Q: What is the starting design, and how does it sit?

A: It is an antibody Fv against a YHS domain-containing (seleno)protein from an uncultured Ruegeria species, possibly just one domain of it. All structures and binding effects here are model predictions, so experiments might show something different.

Q: These are the sequences, numbered sequentially along each chain.

Target: MFYTANGLAVSGYDAVTYFKIGTPMPGKPDISLMWKGAVWRFASEENRDRFERNPRAFAPQFGGYCAYAMVQGLLSSTDPRAWQIVDGKLYLTHSATIERVWKQNVSQNIREAEGHWPQVLYH

Starting antibody: VH: EVQLVQSGRGLVRPGGSLRLSCAASGFTFSKYLMSWVRQGPGMGLEWVSTISRSGGRSYYVDSVKGRFTISRDNSKDTLFLHMTSLRAEDTAVYYCAKFVVDYLGRSFSASWGQGTLVTVSS VL: DIVMTQSPSTLSASVGDRVTITCRASQSDDNLDAWYQQKPGKAPKLLMYKSNILQTGVPSRFSGSGSGTEFTLTISSLQTDDFATYYCQKFLFTFYTFGPGTKVEIK

Here is the predicted structure of the unmutated complex.
Amino acid sequence: MFYTANGLAVSGYDAVTYFKIGTPMPGKPDISLMWKGAVWRFASEENRDRFERNPRAFAPQFGGYCAYAMVQGLLSSTDPRAWQIVDGKLYLTHSATIERVWKQNVSQNIREAEGHWPQVLYH
Amino acid sequence: EVQLVQSGRGLVRPGGSLRLSCAASGFTFSKYLMSWVRQGPGMGLEWVSTISRSGGRSYYVDSVKGRFTISRDNSKDTLFLHMTSLRAEDTAVYYCAKFVVDYLGRSFSASWGQGTLVTVSS
Amino acid sequence: DIVMTQSPSTLSASVGDRVTITCRASQSDDNLDAWYQQKPGKAPKLLMYKSNILQTGVPSRFSGSGSGTEFTLTISSLQTDDFATYYCQKFLFTFYTFGPGTKVEIK
């Protein structure tokens, strides 16, 4: 289950650009696909093709819910501009403020968040 | 019914130590974050500390960092605040509180203990 | 860290008056906010959350509104039971920040 805003994963941002160019970019409405109950948009057809070949390589961890809230066992929305890649995995956070807090202890944060995911979905 | 029953009042000299407790019932204690909030005489409410469900993470207002330690015993459904190096400005009624926030599901609830008066005075 | 202000700090009013209390936050990271009423010697009582969702048993004369960094509590016709101190609160996961309070006194 992915977090969606109006049915859109990553709030309609291109999940591939975080890895490809290190920048969040809005996807285009006409360059999209449906995967695991969410609509994924892309800035280019090349990026859509990349995602389609291996969606797990680009999909955000914890279903795209806020990684810092996940440390607390909570579900919260994310801002696609508040992000970090750690060991090849994309993490999203609620805001720039929360991104700063998340970055202060990333390894422990990831371990603790993993202890809540995906069980938090069934609370 | 959620109940938070706090330890009785404390009187302590500056530089002293005190441990507050809050016994929880009516909910699965280990599933919720727990907090302490204080209110000085004639003052507003001030959040003091919050502890994660497991007790592995704790957060403090700057004025108490290094002096106060929040902890919990999930086997006994009890929340604690261990206060050291107490100052006159720490004089307050201390409330334990359960704040349950569902950021997506649009629900919130708050449960408060009865308060424990802590007086720090020579 | 969210800085909260409330205005006014003290308000003198008569029974029947319309009273408005304003809370401002330094940042608008989410829409989760609450209002509390507190009477002397008592723990705070939650009135509403998310700007306008009233707790069960809170009279309909209490209402709220607001978005972003500013939200309000309004009492449409002040009653004797409403003389108290009111606090706003913002939530951001592990941070629970209160406003400084507004005391509503009888004129």
């Amino acid at each position: 289950m992915f977090y969606t805003a109006n049915g859109l994963a990553v709030s309609g941002y291109d999940a591939v650009t975080y890895f490809k160019i290190g920048t969040p970019m809005p996807g285009k409405p006409d360059i999209s696909l449906m995967w695991k109950g969410a609509v994924w948009r892309f800035a280019s057809e090349e990026n859509r093709d990349r995602f389609e070949r291996n969606p797990r390589a680009f999909a955000p961890q914890f279903g795209g819910y806020c990684a810092y809230a996940m440390v607390q066992g909570l579900l919260s929305s994310t801002d696609p501009r508040a992000w970090q890649i750690v060991d090849g995995k994309l993490y999203l956070t609620h805001s720039a403020t929360i991104e700063r807090v998340w970055k202060q202890n990333v390894s422990q944060n990831i371990r603790e968040a993993e202890g809540h995911w995906p069980q938090v979905l069934y609370h | 019914e959620v109940q938070l029953v706090q330890s009785g009042r404390g009187l302590v000299r500056p530089g002293g130590s005190l441990r507050l407790s809050c016994a929880a019932s009516g909910f699965t204690f280990s599933k919720y974050l727990m907090s302490w909030v204080r209110q000085g005489p004639g003052m507003g409410l001030e959040w003091v500390s919050t502890i994660s469900r497991s007790g592995g993470r704790s957060y403090y207002v700057d004025s108490v960092k290094g002096r106060f330690t929040i902890s919990r015993d999930n086997s006994k459904d009890t929340l604690f605040l261990h206060m050291t190096s107490l100052r006159a400005e720490d004089t307050a009624v201390y409330y334990c509180a359960k704040f349950v926030v569902d950021y997506l599901g649009r629900s919130f609830s708050a449960s408060w203990g009865q308060g424990t008066l802590v007086t720090v005075s020579s | 860290d969210i800085v909260m202000t409330q205005s006014p700090s003290t308000l003198s009013a008569s029974v029947g008056d319309r009273v408005t209390i304003t809370c401002r936050a330094s940042q608008s990271d989410d829409n989760l906010d609450a209002w509390y009423q507190q009477k002397p010697g008592k723990a705070p009582k939650l009135l509403m959350y998310k700007s306008n969702i009233l707790q069960t048993g809170v009279p309909s004369r209490f209402s709220g509104s607001g978005s972003g960094t500013e939200f309000t509590l309004t009492i449409s016709s002040l009653q004797t039971d409403d003389f108290a101190t009111y606090y706003c609160q913002k939530f951001l996961f592990t941070f629970y920040t209160f406003g400084p309070g507004t005391k509503v006194e009888i004129k």

Which residues meet?

A: Heavy-chain R53 hydrogen-bonds to the backbone of target Q72 and G73, and heavy-chain Y59 to target Q72. Heavy-chain R57 hydrogen-bonds to target N109 and forms a salt bridge with E112. In CDR-H3, Y103 and L104 cover target loop residues Y3, Y65 and L74 to S76. In CDR-L3, L92, F93 and T94 lie against a patch including target Y68, Q72, H94 and I98.

Q: What are heavy-chain R53M and V100T likely to do to binding?

A: Likely enhance it. Position 53, in CDR-H2, gives up its backbone hydrogen bonds and rests against target G73, so a flexible, uncharged side chain may suit this loop. Position 100 has no lasting target contact either way. Neither swap can be credited alone, and both enter the best design so far.

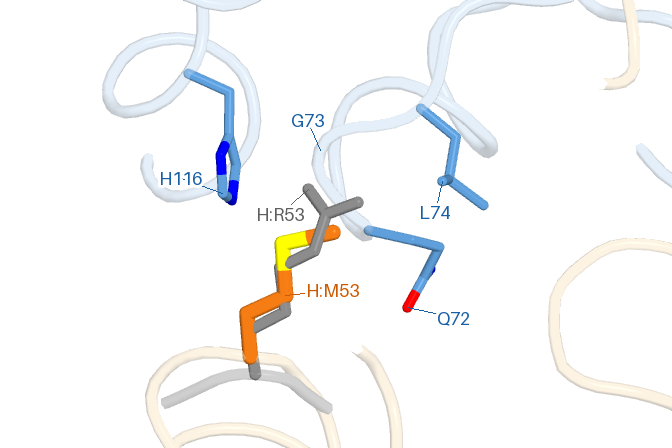
Heavy-chain R53M near target Q72, G73, L74 and H116, with the old side chain gray, the new one orange and target residues blue. These views use one predicted model apiece and draw its polar contacts as dashes; the text goes by what most predictions agree on, which may be fewer bonds.

Q: With heavy-chain L33W, R57A and Y103E plus light-chain F93M, does the binder become less sticky?

A: Yes, far less sticky in the prediction, with no reliable pose to inspect. Alanine cannot keep the salt bridge to target E112, and aromatic rings vanish from beside target L74 and Y68. Any of these could matter. The swaps are dropped.

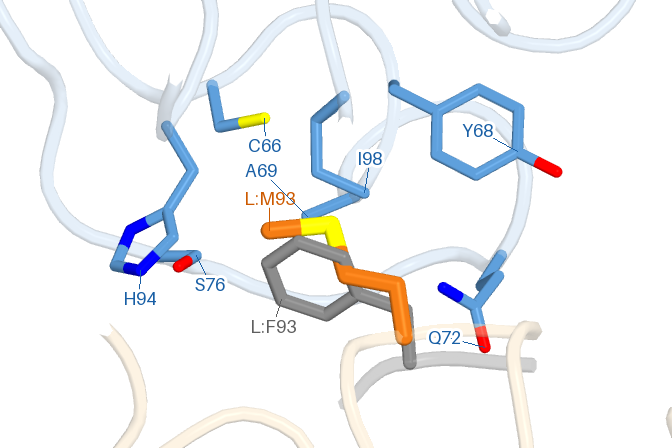
Light-chain F93M among target C66, Y68, A69, S76, H94 and I98.

Q: Do heavy-chain R57N, T100V and L104F with light-chain T94V help or hurt?

A: They hurt predicted binding, so none is kept. Heavy-chain N57 only grazes the target, losing the bonds to N109 and E112, a plausible cause. Heavy-chain F104 keeps leucine's contacts and adds target S77, while V100 stays clear. Light-chain V94 still meets target Q72 but loses threonine's hydrogen bond to Y68.

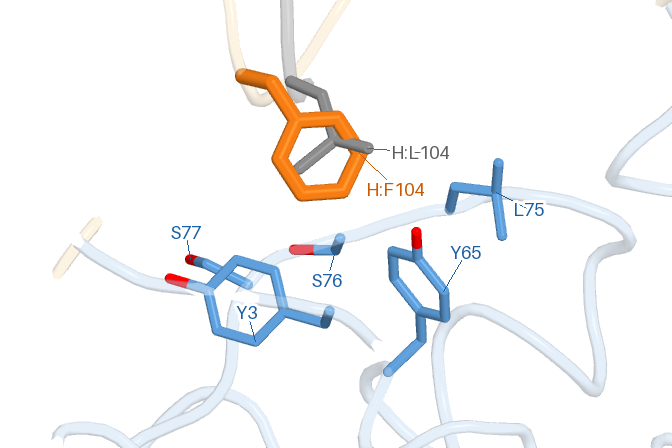
Heavy-chain L104F beside target Y3, Y65, L75, S76 and S77.

Q: Is the effect of heavy-chain Y103T and light-chain L92H on affinity positive, negative or null?

A: Strongly negative, as computed. Heavy-chain 103 trades target L74 and S76 for L75. Light-chain H92 leaves target I98 and just brushes H94. Lost hydrophobic coverage may outweigh new contacts from heavy-chain L33 and R57. Both swaps are discarded.

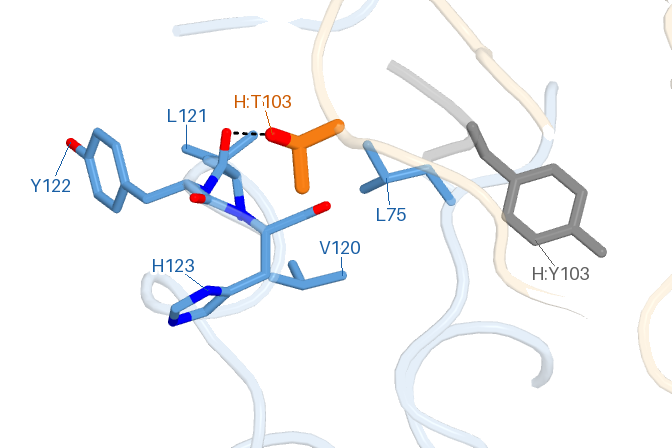
Heavy-chain Y103T near target L75 and V120 to H123, with the old binder laid onto the new pose.

Q: After heavy-chain M53Y, Y103F and L104I with light-chain F95V, does binding go down?

A: Yes, predicted binding drops sharply, and the set is left behind. Heavy-chain Y53 leaves target G73 to hydrogen-bond with H116, and the smaller light-chain V95 no longer reaches target V101. Heavy-chain F103 and I104 keep their predecessors' contacts, so suspicion falls more on the other two.

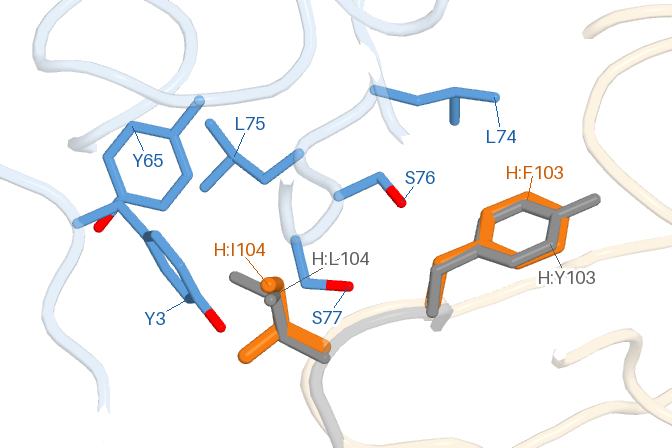
Heavy-chain L104I and Y103F beside target Y3, Y65 and L74 to S77.

Q: Does heavy-chain R106F with light-chain D29Q, F93Y and T94V improve binding, or is it a liability?

A: It improves predicted binding, and all four are carried forward. Light-chain Y93 keeps most of the phenylalanine's contacts, exchanges target H94 for L74 and hydrogen-bonds to S76. Its hydroxyl offers a tempting explanation, though no trial isolates it. Light-chain V94 again gives up the bond to target Y68, evidently a tolerable loss here. Heavy-chain 106 and light-chain 29 make no persistent contact before or after.

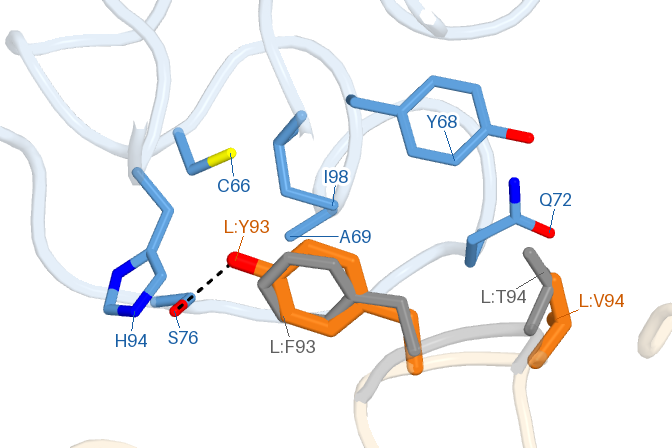
Light-chain F93Y and T94V among target Y68, Q72, S76, H94 and I98.

Q: What are heavy-chain M53R and light-chain Q29D, Y93F and V94P likely to do?

A: Likely diminish binding greatly, and no dependable pose emerges. Three swaps restore starting residues, including one that removes the hydroxyl near target S76. Proline is the newcomer, and its rigid backbone might distort CDR-L3 beside target Q72. The best design so far stands.

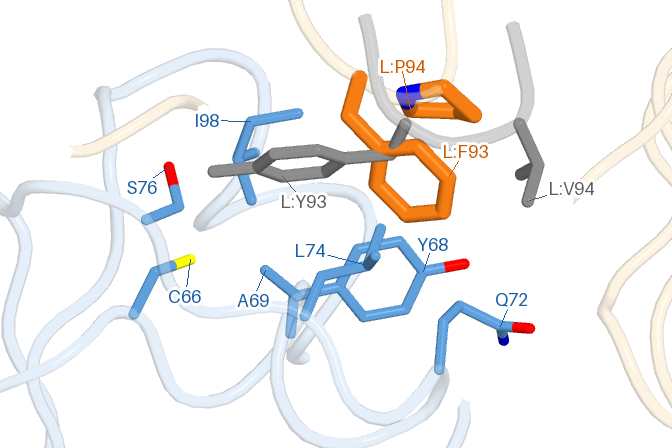
Light-chain Y93F and V94P near target Y68, Q72, L74, S76 and I98.

Q: With heavy-chain K31H, L33W, Y59N and L104W, is the binder less sticky?

A: Yes, it is predicted to be much less sticky, and its placement is uncertain. K31 and L33, in CDR-H1, only skim the target beforehand. Tryptophan may crowd position 33 or 104, and asparagine at 59 may fall short of target Q72. None is retained.

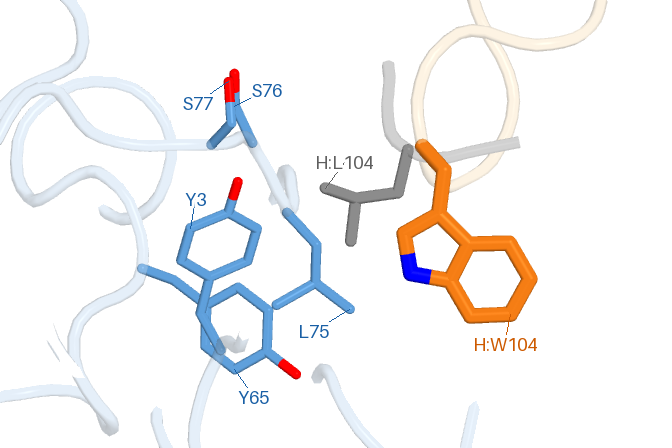
Heavy-chain L104W near target Y3, Y65 and L75 to S77, with the variant laid onto the earlier design's pose.

Q: Do heavy-chain L104Y and light-chain D30R help or hurt?

A: They hurt modelled binding badly and are dropped. Heavy-chain Y104 keeps target Y3 and Y65 but loses L75, S76 and S77, suggesting a poorer fit than leucine. Light-chain R30, in CDR-L1, reverses the charge and exchanges a hydrogen bond to target S95 for contact with H94.

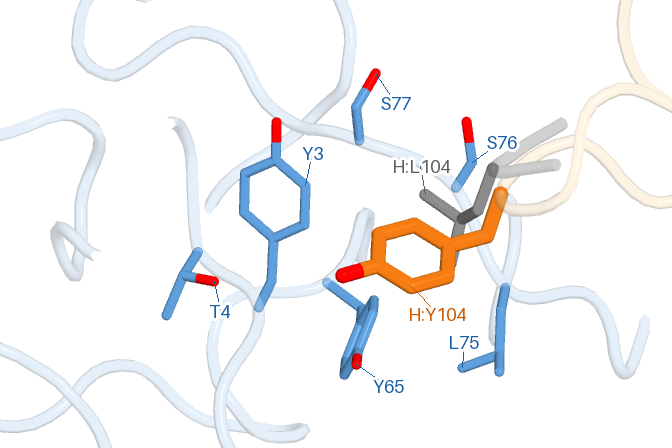
Heavy-chain L104Y beside target Y3, T4, Y65 and L75 to S77.

Q: Is the effect of heavy-chain M53H and light-chain L92N positive, negative or null?

A: Strongly negative for predicted affinity, so neither stays. Heavy-chain H53 moves from target G73 to H116, as tyrosine does. Light-chain N92 loses target H94 and hardly reaches I98, whose hydrocarbon side chain probably prefers leucine. Light-chain F95 also loses target Y68.

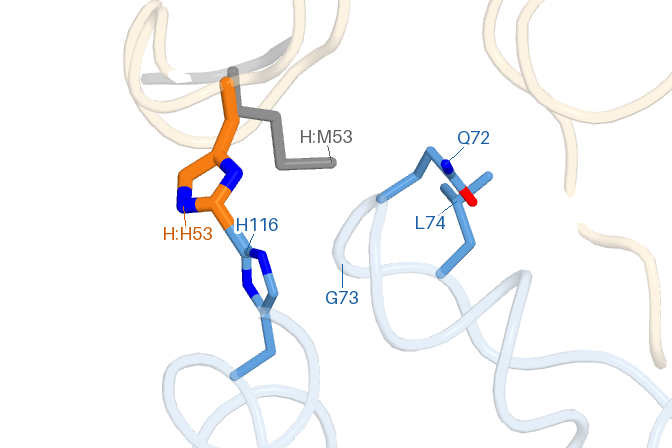
Heavy-chain M53H near target Q72, G73, L74 and H116.

Q: After heavy-chain L33I, M53F and L104K with light-chain V94L, does binding fall?

A: Yes, it is expected to fall steeply. Heavy-chain K104 holds none of leucine's contacts, perhaps because a charge suits this largely hydrophobic site poorly. Heavy-chain F53 shifts from target G73 to L74 and H123. Heavy-chain I33 remains marginal, and light-chain L94 still meets target Q72. All are discarded.

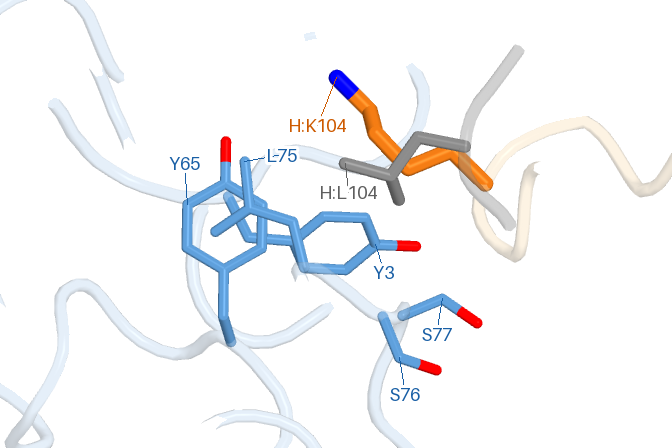
Heavy-chain L104K near target Y3, Y65, L75, S76 and S77.

Q: Do light-chain L92E and Y93F improve binding, or are they a liability?

A: They are a major predicted liability and are not kept. E92 puts a charge against hydrophobic target I98. F93 regains target H94 but loses Y68, L74 and the hydrogen bond to S76. Heavy-chain M53 and L104 and light-chain F95 also shed contacts, which new hydrogen bonds from CDR-L1 apparently cannot offset.

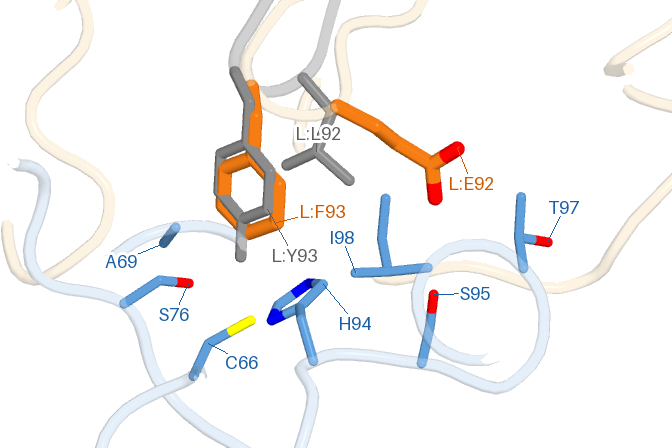
Light-chain Y93F and L92E near target C66, A69, S76, H94 and I98.

Q: What is light-chain Y93T likely to do on its own?

A: Likely diminish binding greatly, so tyrosine stays. Threonine keeps only target Y68 and A69, losing C66, L74, S76 and I98. Heavy-chain R57 also loses its packing against target E112. Threonine has a hydroxyl too, so the ring's size and reach seem to be what is missing.

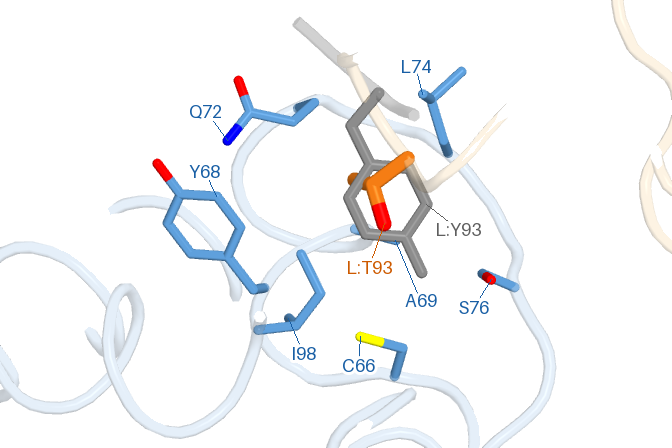
Light-chain Y93T among target C66, Y68, A69, L74, S76 and I98.

Q: With light-chain F95W, does the binder become less sticky?

A: No, it is predicted to become stickier, and this becomes the best design so far. Both rings lie against target helix residues Y68 and V101. The contacts alone don't explain the gain, though the larger indole may cover the same patch more fully.

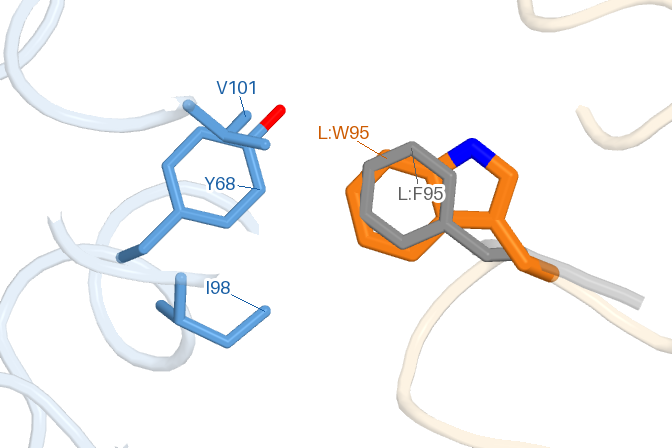
Light-chain F95W beside target Y68, I98 and V101.

Q: Do heavy-chain L33K and Y59H help or hurt?

A: They hurt predicted binding greatly, and both are dropped. Heavy-chain Y59 hydrogen-bonds to target Y68 and Q72, which the shorter histidine scarcely reaches. Heavy-chain K33 brings a charge near target L74, and light-chain Y93 loses that leucine. Either swap could be responsible.

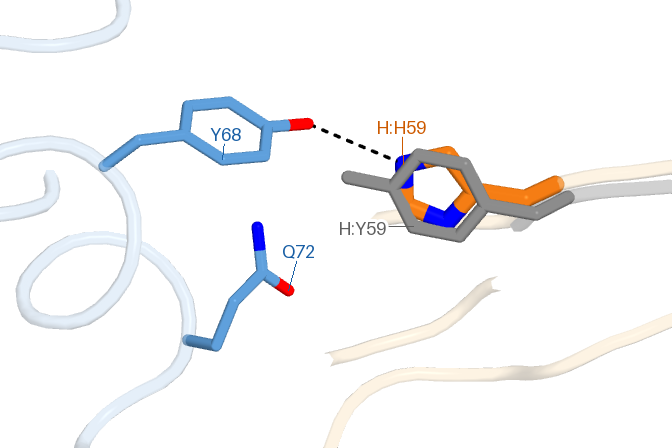
Heavy-chain Y59H beside target Y68 and Q72.

Q: Is the effect of heavy-chain R57H and Y103T positive, negative or null?

A: Strongly negative in the prediction, so neither is adopted. Heavy-chain H57 touches target E112 but loses the salt bridge, the bond to N109 and contact with V71. Heavy-chain T103 moves from target S76 to L75, while its neighbor L104 loses target Y3, Y65 and L75. The aromatic ring may help position that leucine.

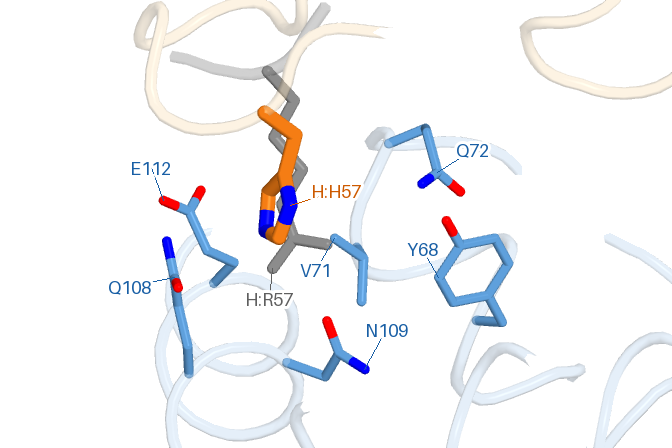
Heavy-chain R57H near target V71, Q72, Q108, N109 and E112.

Q: Which design is best overall?

A: It carries heavy-chain R53M, V100T and R106F with light-chain D29Q, F93Y, T94V and F95W. Its predicted binding is far better than the starting design's, and its interface is modelled with confidence.

Final antibody: VH: EVQLVQSGRGLVRPGGSLRLSCAASGFTFSKYLMSWVRQGPGMGLEWVSTISMSGGRSYYVDSVKGRFTISRDNSKDTLFLHMTSLRAEDTAVYYCAKFTVDYLGFSFSASWGQGTLVTVSS VL: DIVMTQSPSTLSASVGDRVTITCRASQSQDNLDAWYQQKPGKAPKLLMYKSNILQTGVPSRFSGSGSGTEFTLTISSLQTDDFATYYCQKFLYVWYTFGPGTKVEIK

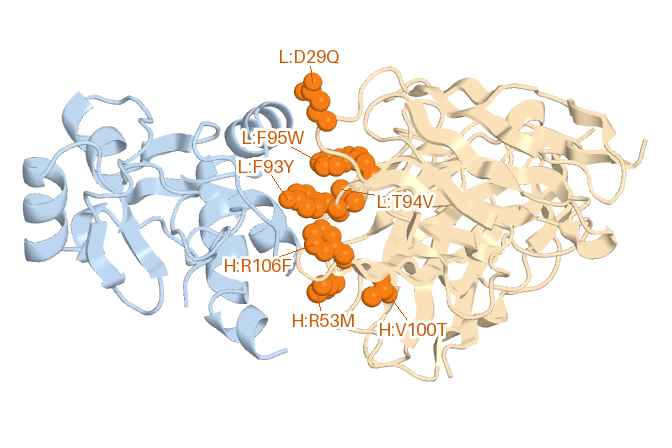
The final complex, with the target pale blue, the binder pale orange and side chains that differ from the start as orange spheres.

Q: What does this target want from a binder?

A: The predictions most clearly favor large aromatics in CDR-L3, where single swaps provide the evidence: light-chain Y93 spanning target C66, A69, L74, S76 and I98, and light-chain W95 over target Y68 and V101.

The rest is inferred from combined swaps. The predictions favor leucine at light-chain 92 against target I98 and at heavy-chain 104 against target Y3, Y65 and L75, with an aromatic at heavy-chain 103 and flexible methionine at heavy-chain 53. Around that packing they favor polar anchors: heavy-chain R57 to target N109 and E112, heavy-chain Y59 to target Y68 and Q72, and light-chain D30 to target S95.

They disfavor shortening those anchors, shrinking the aromatics, and putting charged or polar side chains in place of the two leucines. Extra bulk needs care too, since every design with a ring at heavy-chain 53 or 104 fares worse.